# Changing an antibody Fv against an acylphosphatase

The target is an acylphosphatase from Methanomicrobiales.

Target sequence: MERITAIARGRVQGVGYRHFVETCARATGVHGYVKNLPDGSVEMVAESSPASLSDFIRYAHARDNPGIHVEQIDVSPGPATGEYRGFRVEW

Starting Fv, numbered sequentially along each chain: VH: EVQLVESGGGLVQPGGSLRLSCAASGFTFSSRFIHWVRQAPGKGLEWVARIIPASGNTRYADSVKGRFTISADTSKNTAYLQMNSLRAEDTAVYYCAKWADVDFNPSLGVWGQGTLVTVSS VL: DIQMTQSPSSLSASVGDRVTITCRASQDLSLFDIIYLAWYQQKPGKAPKLLIYWADKLQSGVPSRFSGSGSGTDFTLTISSLQPEDFATYYCQQQVRYTYTFGQGTKVEIK

Here is the predicted structure of the unmutated complex.
């Protein structure tokens, strides 16, 4: 089990991105949260296997979703804590 | 131009406290990973802490956990390291640093000049 | 914590020499098909400077005489023809998990 802390930048707020990320998390089976930051970026924390996390990050680029434009995702890997029991949108 | 400038170093007695500042310019501060790294005289580099300023997401080295607090004020583009219960082994030059701006690259591409903290009885 | 061990701790060399520095990690540094290993150069009284990221990628502005290689737990920094400005201390760093451990450093000195 691994953990990522990630920051997505681009046109990612006010365009349904957090809901999209939640959908990606359900499809890949990752646990954690997604949260808007005051500077227009989006923070994600996710825990799962390396393979599931790789898929989650790839889907989180939202390349087939009109209206969302992810310019960059910065990913910081680390050990999982097991603290998350699902994936939630934080406000 | 991208810059980080540390300040606040000085001489302090064991058990004392000191707050370091890292003033940032030339980049979007609030969503970047900001780090503190220290180097004892004549020794190697040691990672201390990091923060994502806007969210307050933090991590600490075990050697400083419970004694040091990293924080940020996004309105001032400044990160801080509050150091309490200082010990002689905390004597070091303290650098702040940030990631290079390349996907999946957590390497520290921008460093400040450092500020010296001396803990001496 | 992931332990990072550099070898040698110091070396003496002449301008024009080929220099090789090694770094060994206590755990595999690969994740997401990326090798989370960086190399830094530090001169006395100065902040470190990033040389290599992802084990073998040159940071912008770094001379091509520097190269990195390795995978898993064993990594190498090579300077193909040492220049006067390359006399410094070199550090490897793992970035696959927090504590972001550095090696103890390798000092490259003038012979």
């Amino acid at each position: 089990m691994e953990r990522i802390t990630a920051i997505a930048r681009g046109r990612v707020q006010g365009v349904g991105y957090r809901h999209f990320v939640e959908t990606c998390a359900r499809a890949t089976g990752v646990h954690g949260y997604v949260k808007n930051l005051p500077d227009g970026s989006v923070e994600m924390v996710a825990e799962s296997s390396p393979a599931s996390l790789s898929d989650f990050i790839r889907y989180a680029h939202a390349r087939d979703n009109p209206g969302i434009h992810v310019e960059q995702i910065d990913v910081s890997p680390g050990p999982a804590t097991g603290e998350y029991r699902g994936f939630r949108v934080e406000w | 131009e991208v810059q980080l400038v540390e300040s606040g170093g000085g001489l302090v007695q064991p058990g004392g406290s000191l707050r370091l500042s890292c003033a940032a310019s030339g980049f979007t501060f609030s969503s970047r990973f900001i780090h503190w790294v220290r180097q004892a005289p004549g020794k190697g580099l040691e990672w201390v802490a990091r923060i994502i300023p806007a969210s307050g997401n933090t991590r600490y080295a075990d050697s400083v956990k419970g004694r040091f607090t990293i924080s940020a004020d996004t309105s001032k583009n400044t990160a801080y390291l509050q150091m309490n219960s200082l010990r002689a082994e905390d004597t070091a030059v303290y650098y702040c640093a940030k990631w290079a701006d390349v996907d999946f690259n957590p390497s520290l591409g921008v460093w400040g000049q450092g500020t010296l903290v001396t803990v001496s009885s | 914590d992931i332990q990072m061990t550099q070898s040698p701790s110091s070396l003496s060399a002449s301008v024009g020499d080929r220099v090789t520095i090694t770094c060994r990690a206590s755990q595999d540094l690969s994740l997401f098909d990326i090798i989370y290993l960086a190399w830094y150069q530090q001169k006395p009284g100065k902040a470190p400077k990033l040389l290599i990221y992802w084990a073998d990628k040159l940071q912008s502005g770094v001379p091509s005489r520097f190269s990195g290689s390795g995978s898993g737990t064993d990594f190498t920094l090579t300077i193909s023809s040492l220049q006067p400005e390359d006399f410094a201390t070199y550090y490897c760093q793992q970035q696959v998990r927090y504590t972001y451990t550095f090696g103890q450093g390798t000092k490259v000195e003038i012979k």

The structures and effects described here come from a structural model and have not been checked by experiment.

## Heavy-chain Ser55 to Asn, light-chain Phe32 to Leu

Changing heavy-chain Ser55 (CDR-H2) to Asn and light-chain Phe32 (CDR-L1) to Leu gives a predicted loss against the starting Fv, our reference. Neither Fv is placed reliably on the target, so contacts cannot explain it.

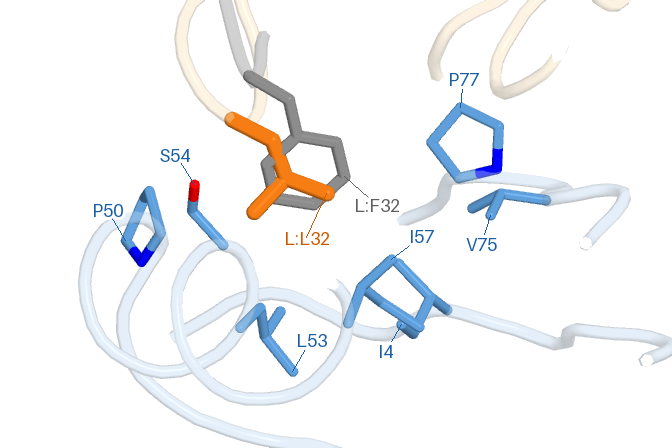
Light-chain Phe32 to Leu, with the old side chain gray, the new one orange and target residues, including Ile4, Leu53 and Ile57, blue. Only one of the repeated predictions is pictured each time, with dashes for its possible hydrogen bonds; the text follows the consensus of the predictions, so the two can differ.

## Heavy-chain Ser31 to Phe, light-chain Arg97 to Ile

With Phe for heavy-chain Ser31 (CDR-H1) and Ile for light-chain Arg97 (CDR-L3), predicted affinity decreases. Both loops become more hydrophobic, but the binding orientation stays uncertain.

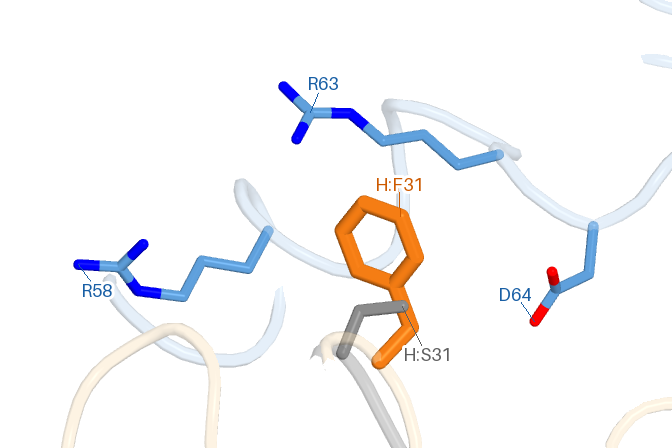
Heavy-chain Ser31 to Phe with target Arg58, Arg63 and Asp64, the old binder overlaid on the new pose.

## Light-chain Leu31 to Ile

Light-chain Leu31 to Ile, in CDR-L1, is predicted to diminish binding. The branch point moves closer to the backbone; without a dependable complex, I cannot say why that matters.

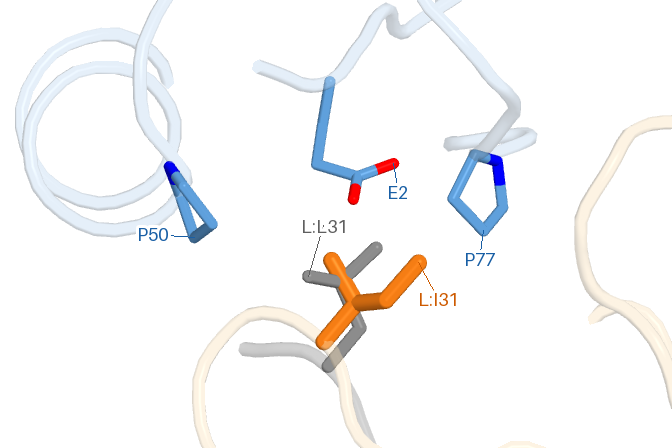
Light-chain Leu31 to Ile with target Glu2, Pro50 and Pro77.

## Heavy-chain Phe104 to Val, light-chain Tyr36 to Leu

For heavy-chain Phe104 to Val (CDR-H3) with light-chain Tyr36 to Leu (CDR-L1), the predicted effect is negative. Two aromatics give way to smaller aliphatic groups, and the docking remains unresolved.

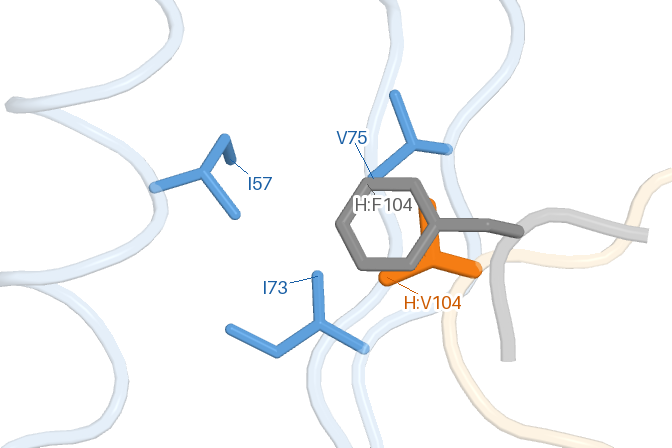
Heavy-chain Phe104 to Val with target Ile57, Ile73 and Val75.

## Heavy-chain Ser55 to Asn, light-chain Tyr98 to Leu

Pairing heavy-chain Ser55 to Asn with light-chain Tyr98 to Leu (CDR-L3) makes the Fv less likely to bind, by the model. Asn55 has now appeared in two unsettled designs, though never alone.

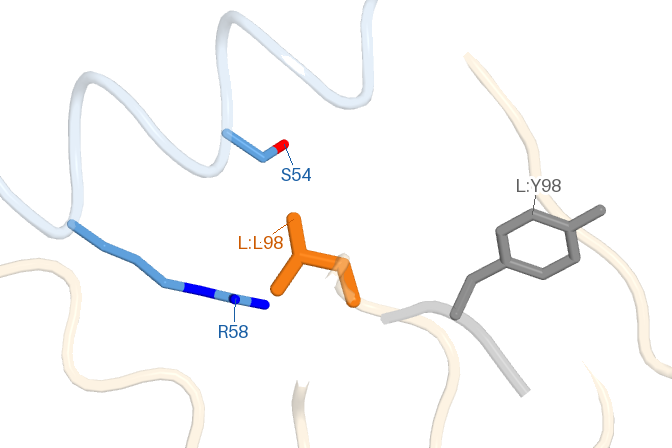
Light-chain Tyr98 to Leu with target Ser54 and Arg58, the old binder overlaid on the new pose.

## Light-chain Leu31 to Ile and Phe32 to Leu

Light-chain Leu31 to Ile and Phe32 to Leu together bring a predicted loss. Ile31 was already unfavorable by itself, so this says little about Leu32, and there are no trustworthy contacts to consult.

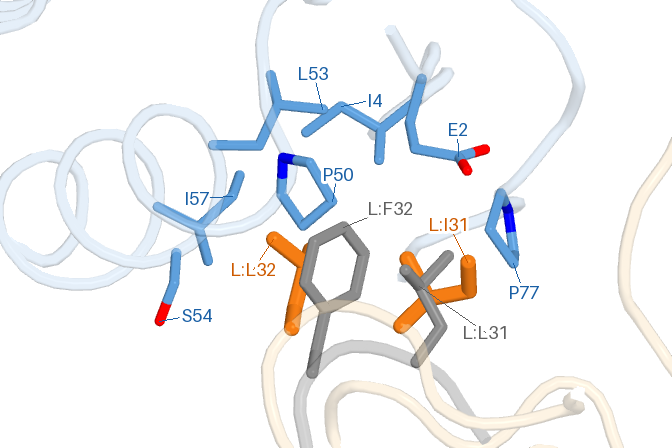
Light-chain Leu31 to Ile and Phe32 to Leu with target Ile4, Pro50, Leu53 and Ile57.

## Heavy-chain Ser55 to Tyr and Asp103 to Trp

Predicted affinity decreases when heavy-chain Ser55 becomes Tyr and Asp103, in CDR-H3, becomes Trp. Large rings offer more surface to bury, yet no clear binding mode emerges.

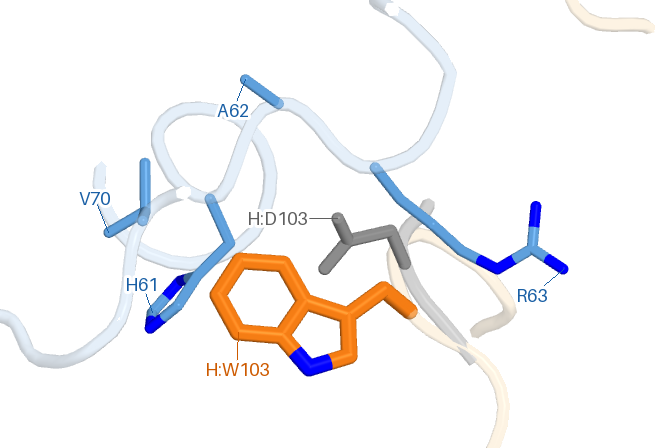
Heavy-chain Asp103 to Trp with target His61, Arg63 and Val70, the old binder overlaid on the new pose.

## Heavy-chain Ser31 to Asp and Arg59 to Gln

Heavy-chain Ser31 to Asp with Arg59 to Gln (CDR-H2) is predicted to diminish binding. Both changes lower the net charge, but with the placement in doubt I cannot tie that to any target residue.

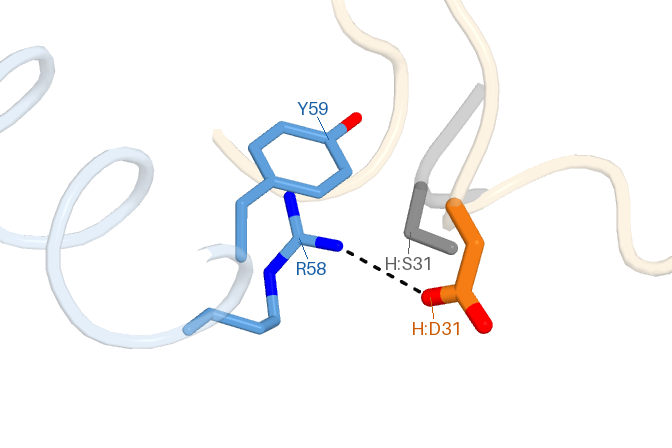
Heavy-chain Ser31 to Asp with target Arg58 and Tyr59, the old binder overlaid on the new pose.

## Heavy-chain Ile52 to Arg and Arg59 to Lys

The predicted effect of heavy-chain Ile52 to Arg plus Arg59 to Lys is negative. CDR-H2 trades a hydrophobic side chain for another positive charge, and the complex is still ill-defined.

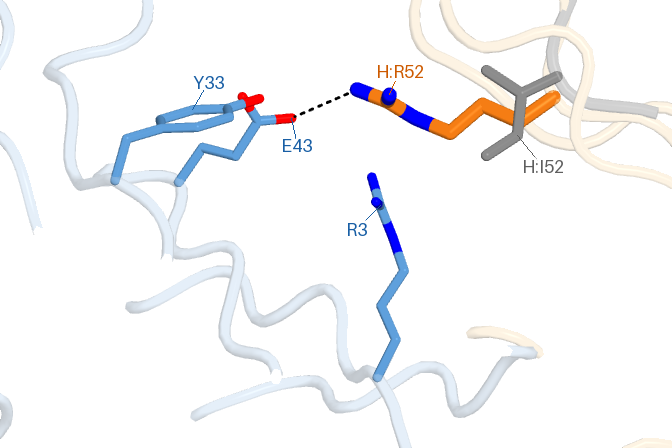
Heavy-chain Ile52 to Arg with target Arg3, Tyr33 and Glu43, the old binder overlaid on the new pose.

## Heavy-chain Ser30 to Asn, light-chain Phe32 to Tyr

With heavy-chain Ser30 (CDR-H1) changed to Asn and light-chain Phe32 to Tyr, the model finds binding less likely. The added amide and hydroxyl have no partners we can identify with confidence.

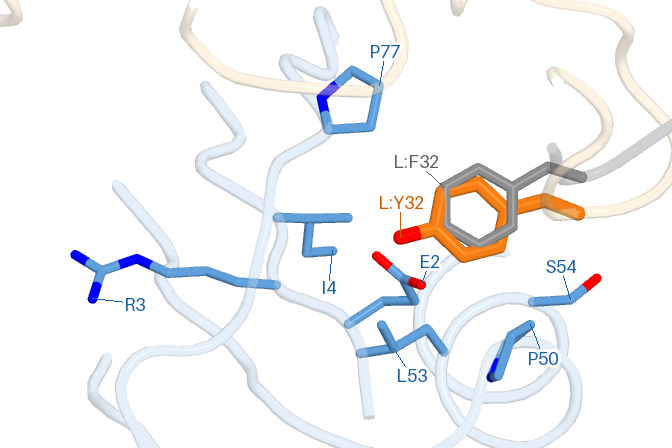
Light-chain Phe32 to Tyr with target Ile4, Leu53 and Ser54.

## Heavy-chain Asn57 to Pro

Heavy-chain Asn57 to Pro yields a predicted loss. Proline restricts the backbone and removes its NH, which might disturb CDR-H2, though the uncertain structure cannot confirm this.

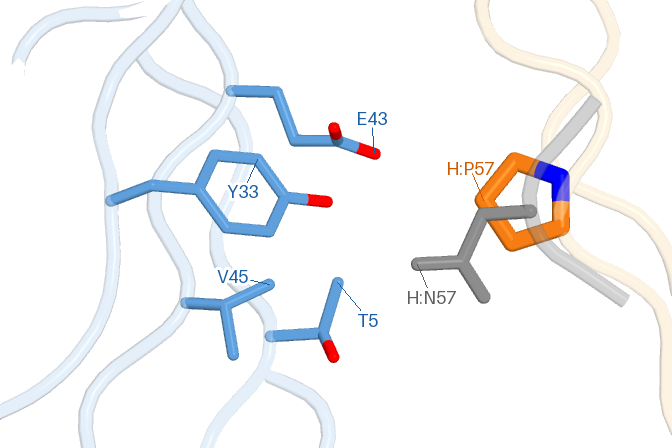
Heavy-chain Asn57 to Pro with target Thr5, Tyr33 and Glu43.

## Light-chain Leu31 to Tyr

On changing light-chain Leu31 to Tyr, predicted affinity decreases. Leucine thus does better than both its isomer and an aromatic, for reasons these poorly placed models leave open. The starting Fv remains the reference.

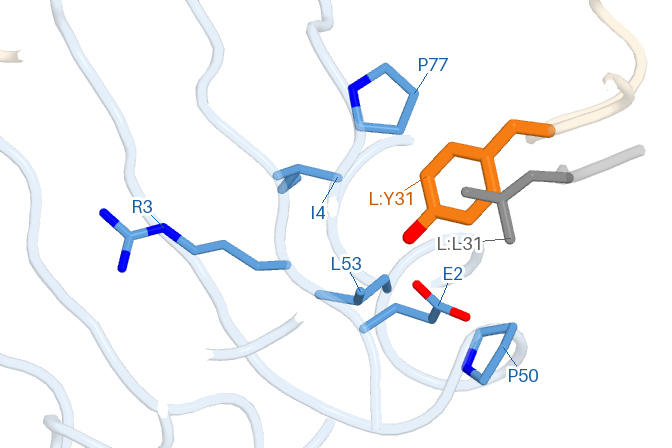
Light-chain Leu31 to Tyr with target Glu2, Ile4, Pro50 and Pro77.

## Heavy-chain Phe104 to Leu, light-chain Tyr98 to Glu

Heavy-chain Phe104 to Leu with light-chain Tyr98 to Glu produces a large predicted gain, and this design becomes the reference.

The Fv now docks convincingly. Leu104 rests against target Ile57 and His61, on a helix, and Ile73 and Val75, on a strand, while its backbone hydrogen-bonds to that of Ile73. Glu98 only grazes target Ser76 through Pro79.

Leucine plausibly fits this largely hydrophobic patch better than rigid phenylalanine or shorter valine. But neither change was made alone, and the valine design also carried a second change, so the credit belongs to the pair.

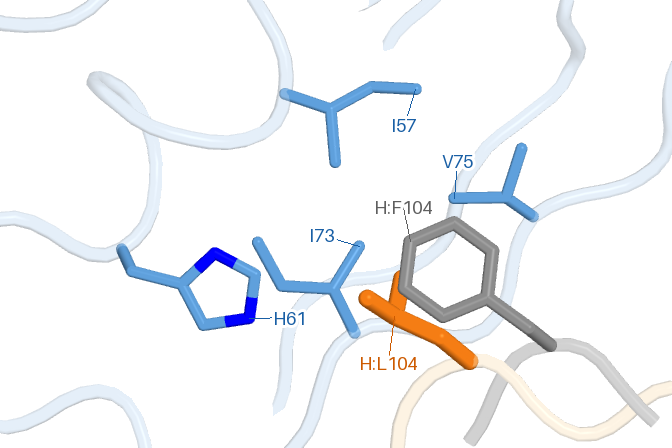
Heavy-chain Phe104 to Leu with target Ile57, His61, Ile73 and Val75.

## Heavy-chain Ser31 to His

Heavy-chain Ser31 to His is predicted to diminish binding, so the reference stands.

Serine makes both a backbone and a side-chain hydrogen bond to target Asp39, in a loop. Histidine hydrogen-bonds to target Arg9 and Asp39 and lies against both, as well as Ser41, but the backbone bond is gone. Elsewhere, light-chain Leu31 picks up target Glu2.

The extra contacts do not explain the loss. Perhaps a small side chain lets the CDR-H1 backbone approach Asp39 more closely.

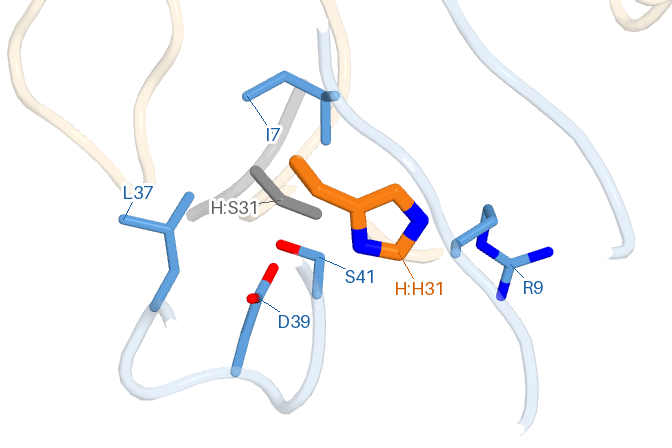
Heavy-chain Ser31 to His with target Arg9, Asp39 and Ser41.

## Heavy-chain Trp99 to His

For heavy-chain Trp99 to His, in CDR-H3, the predicted effect is strongly positive, making this the new reference.

Tryptophan lies across target Asp74, Val75 and Ser76 without a hydrogen bond. Histidine touches only Asp74, but hydrogen-bonds to it. Other heavy-chain residues also engage: Phe33 meets target Val75, Arg50 hydrogen-bonds to target Ser76, and Ile52 contacts target Glu43.

My reading is that the smaller, polar ring gives the carboxylate a partner and lets neighboring loops settle onto the sheet. Since this is a single change, the gain can be assigned to it.

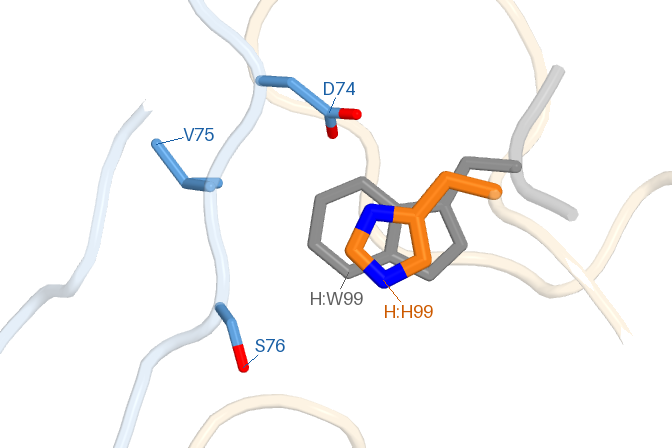
Heavy-chain Trp99 to His with target Asp74, Val75 and Ser76.

## Heavy-chain Ser55 to Arg and Pro106 to Leu

Changing heavy-chain Ser55 to Arg and Pro106 (CDR-H3) to Leu makes binding far less likely, by the model, and neither change is kept.

In the reference, Ser55 hydrogen-bonds to target Glu43, and Pro106 sits against target Val75 and Pro77. Afterward, the Fv no longer has a reliable position. Arginine could in principle pair with Glu43 but may be too long, and losing proline may loosen the loop carrying Leu104. Either could be responsible.

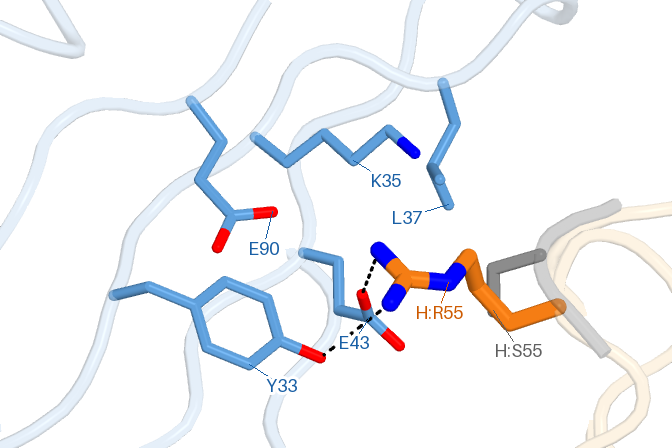
Heavy-chain Ser55 to Arg with target Tyr33, Lys35, Leu37 and Glu43.

## Light-chain Phe32 to Leu and Thr99 to Pro

Light-chain Phe32 to Leu with Thr99 to Pro (CDR-L3) is predicted to boost binding, and both changes are carried forward.

Leu32 keeps phenylalanine's hydrophobic contacts with target Ile4, Leu53 and Ile57, giving up only Ser54. Neither Thr99 nor Pro99 touches the target consistently. In the heavy chain, Ser30 gains contact with target Asp39 and Leu104 with target Ile57, although Arg50 comes near the like-charged target Arg3.

Leucine may suit the aliphatic patch, or proline may steady CDR-L3. Leu32 also appeared in two earlier predicted losses, so any benefit probably depends on its context.

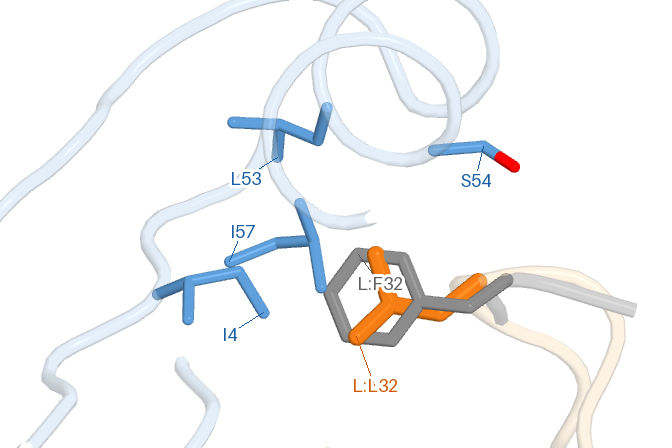
Light-chain Phe32 to Leu with target Ile4, Leu53, Ser54 and Ile57.

## The resulting design

This last design is the best overall, a large predicted gain over the start, with a confidently modeled interface. It carries heavy-chain His99 and Leu104 and light-chain Leu32, Glu98 and Pro99.

Final sequence: VH: EVQLVESGGGLVQPGGSLRLSCAASGFTFSSRFIHWVRQAPGKGLEWVARIIPASGNTRYADSVKGRFTISADTSKNTAYLQMNSLRAEDTAVYYCAKHADVDLNPSLGVWGQGTLVTVSS VL: DIQMTQSPSSLSASVGDRVTITCRASQDLSLLDIIYLAWYQQKPGKAPKLLIYWADKLQSGVPSRFSGSGSGTDFTLTISSLQPEDFATYYCQQQVREPYTFGQGTKVEIK

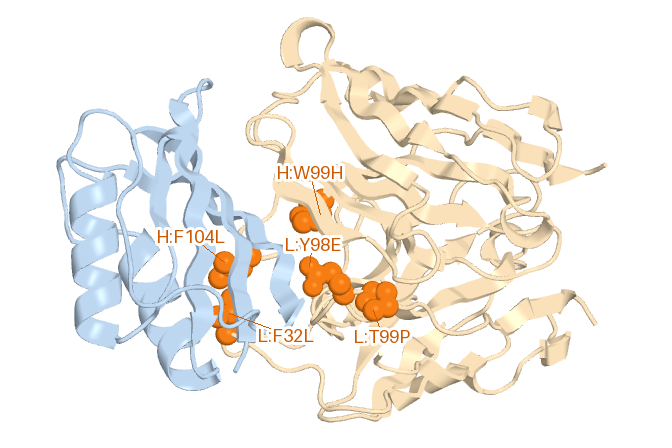
The final complex, with the target pale blue, the binder pale orange and changed side chains as orange spheres.

## What this target wants from a binder

The predictions favor medium-sized aliphatic side chains where target helix meets sheet. Heavy-chain Leu104 and light-chain Leu31 and Leu32 cover a patch including target Ile4, Leu53, Ile57 and Ile73, with Leu104 also bonding backbone to backbone. Nearby, heavy-chain Phe33 and Pro106 contact target Val75.

Around that patch, they favor compact hydrogen-bonding partners: heavy-chain His99 for target Asp74, Ser31 for target Asp39 and Ser55 for target Glu43. Complementary charges complete the modeled interface, with heavy-chain Asp101 pairing with target Arg9, light-chain Glu98 with target Arg3, and light-chain Arg97 with target Glu2. Heavy-chain Arg32, Arg50 and Arg59 still lie near target arginines, so I would be wary of adding positive charge there.

Above all, the predictions argue against adding bulk just to gain contacts. At heavy-chain positions 31 and 99, the smaller residue is preferred despite touching less of the target. Replacing heavy-chain Ser55 or Pro106 also looks risky, although those changes were only tested in pairs.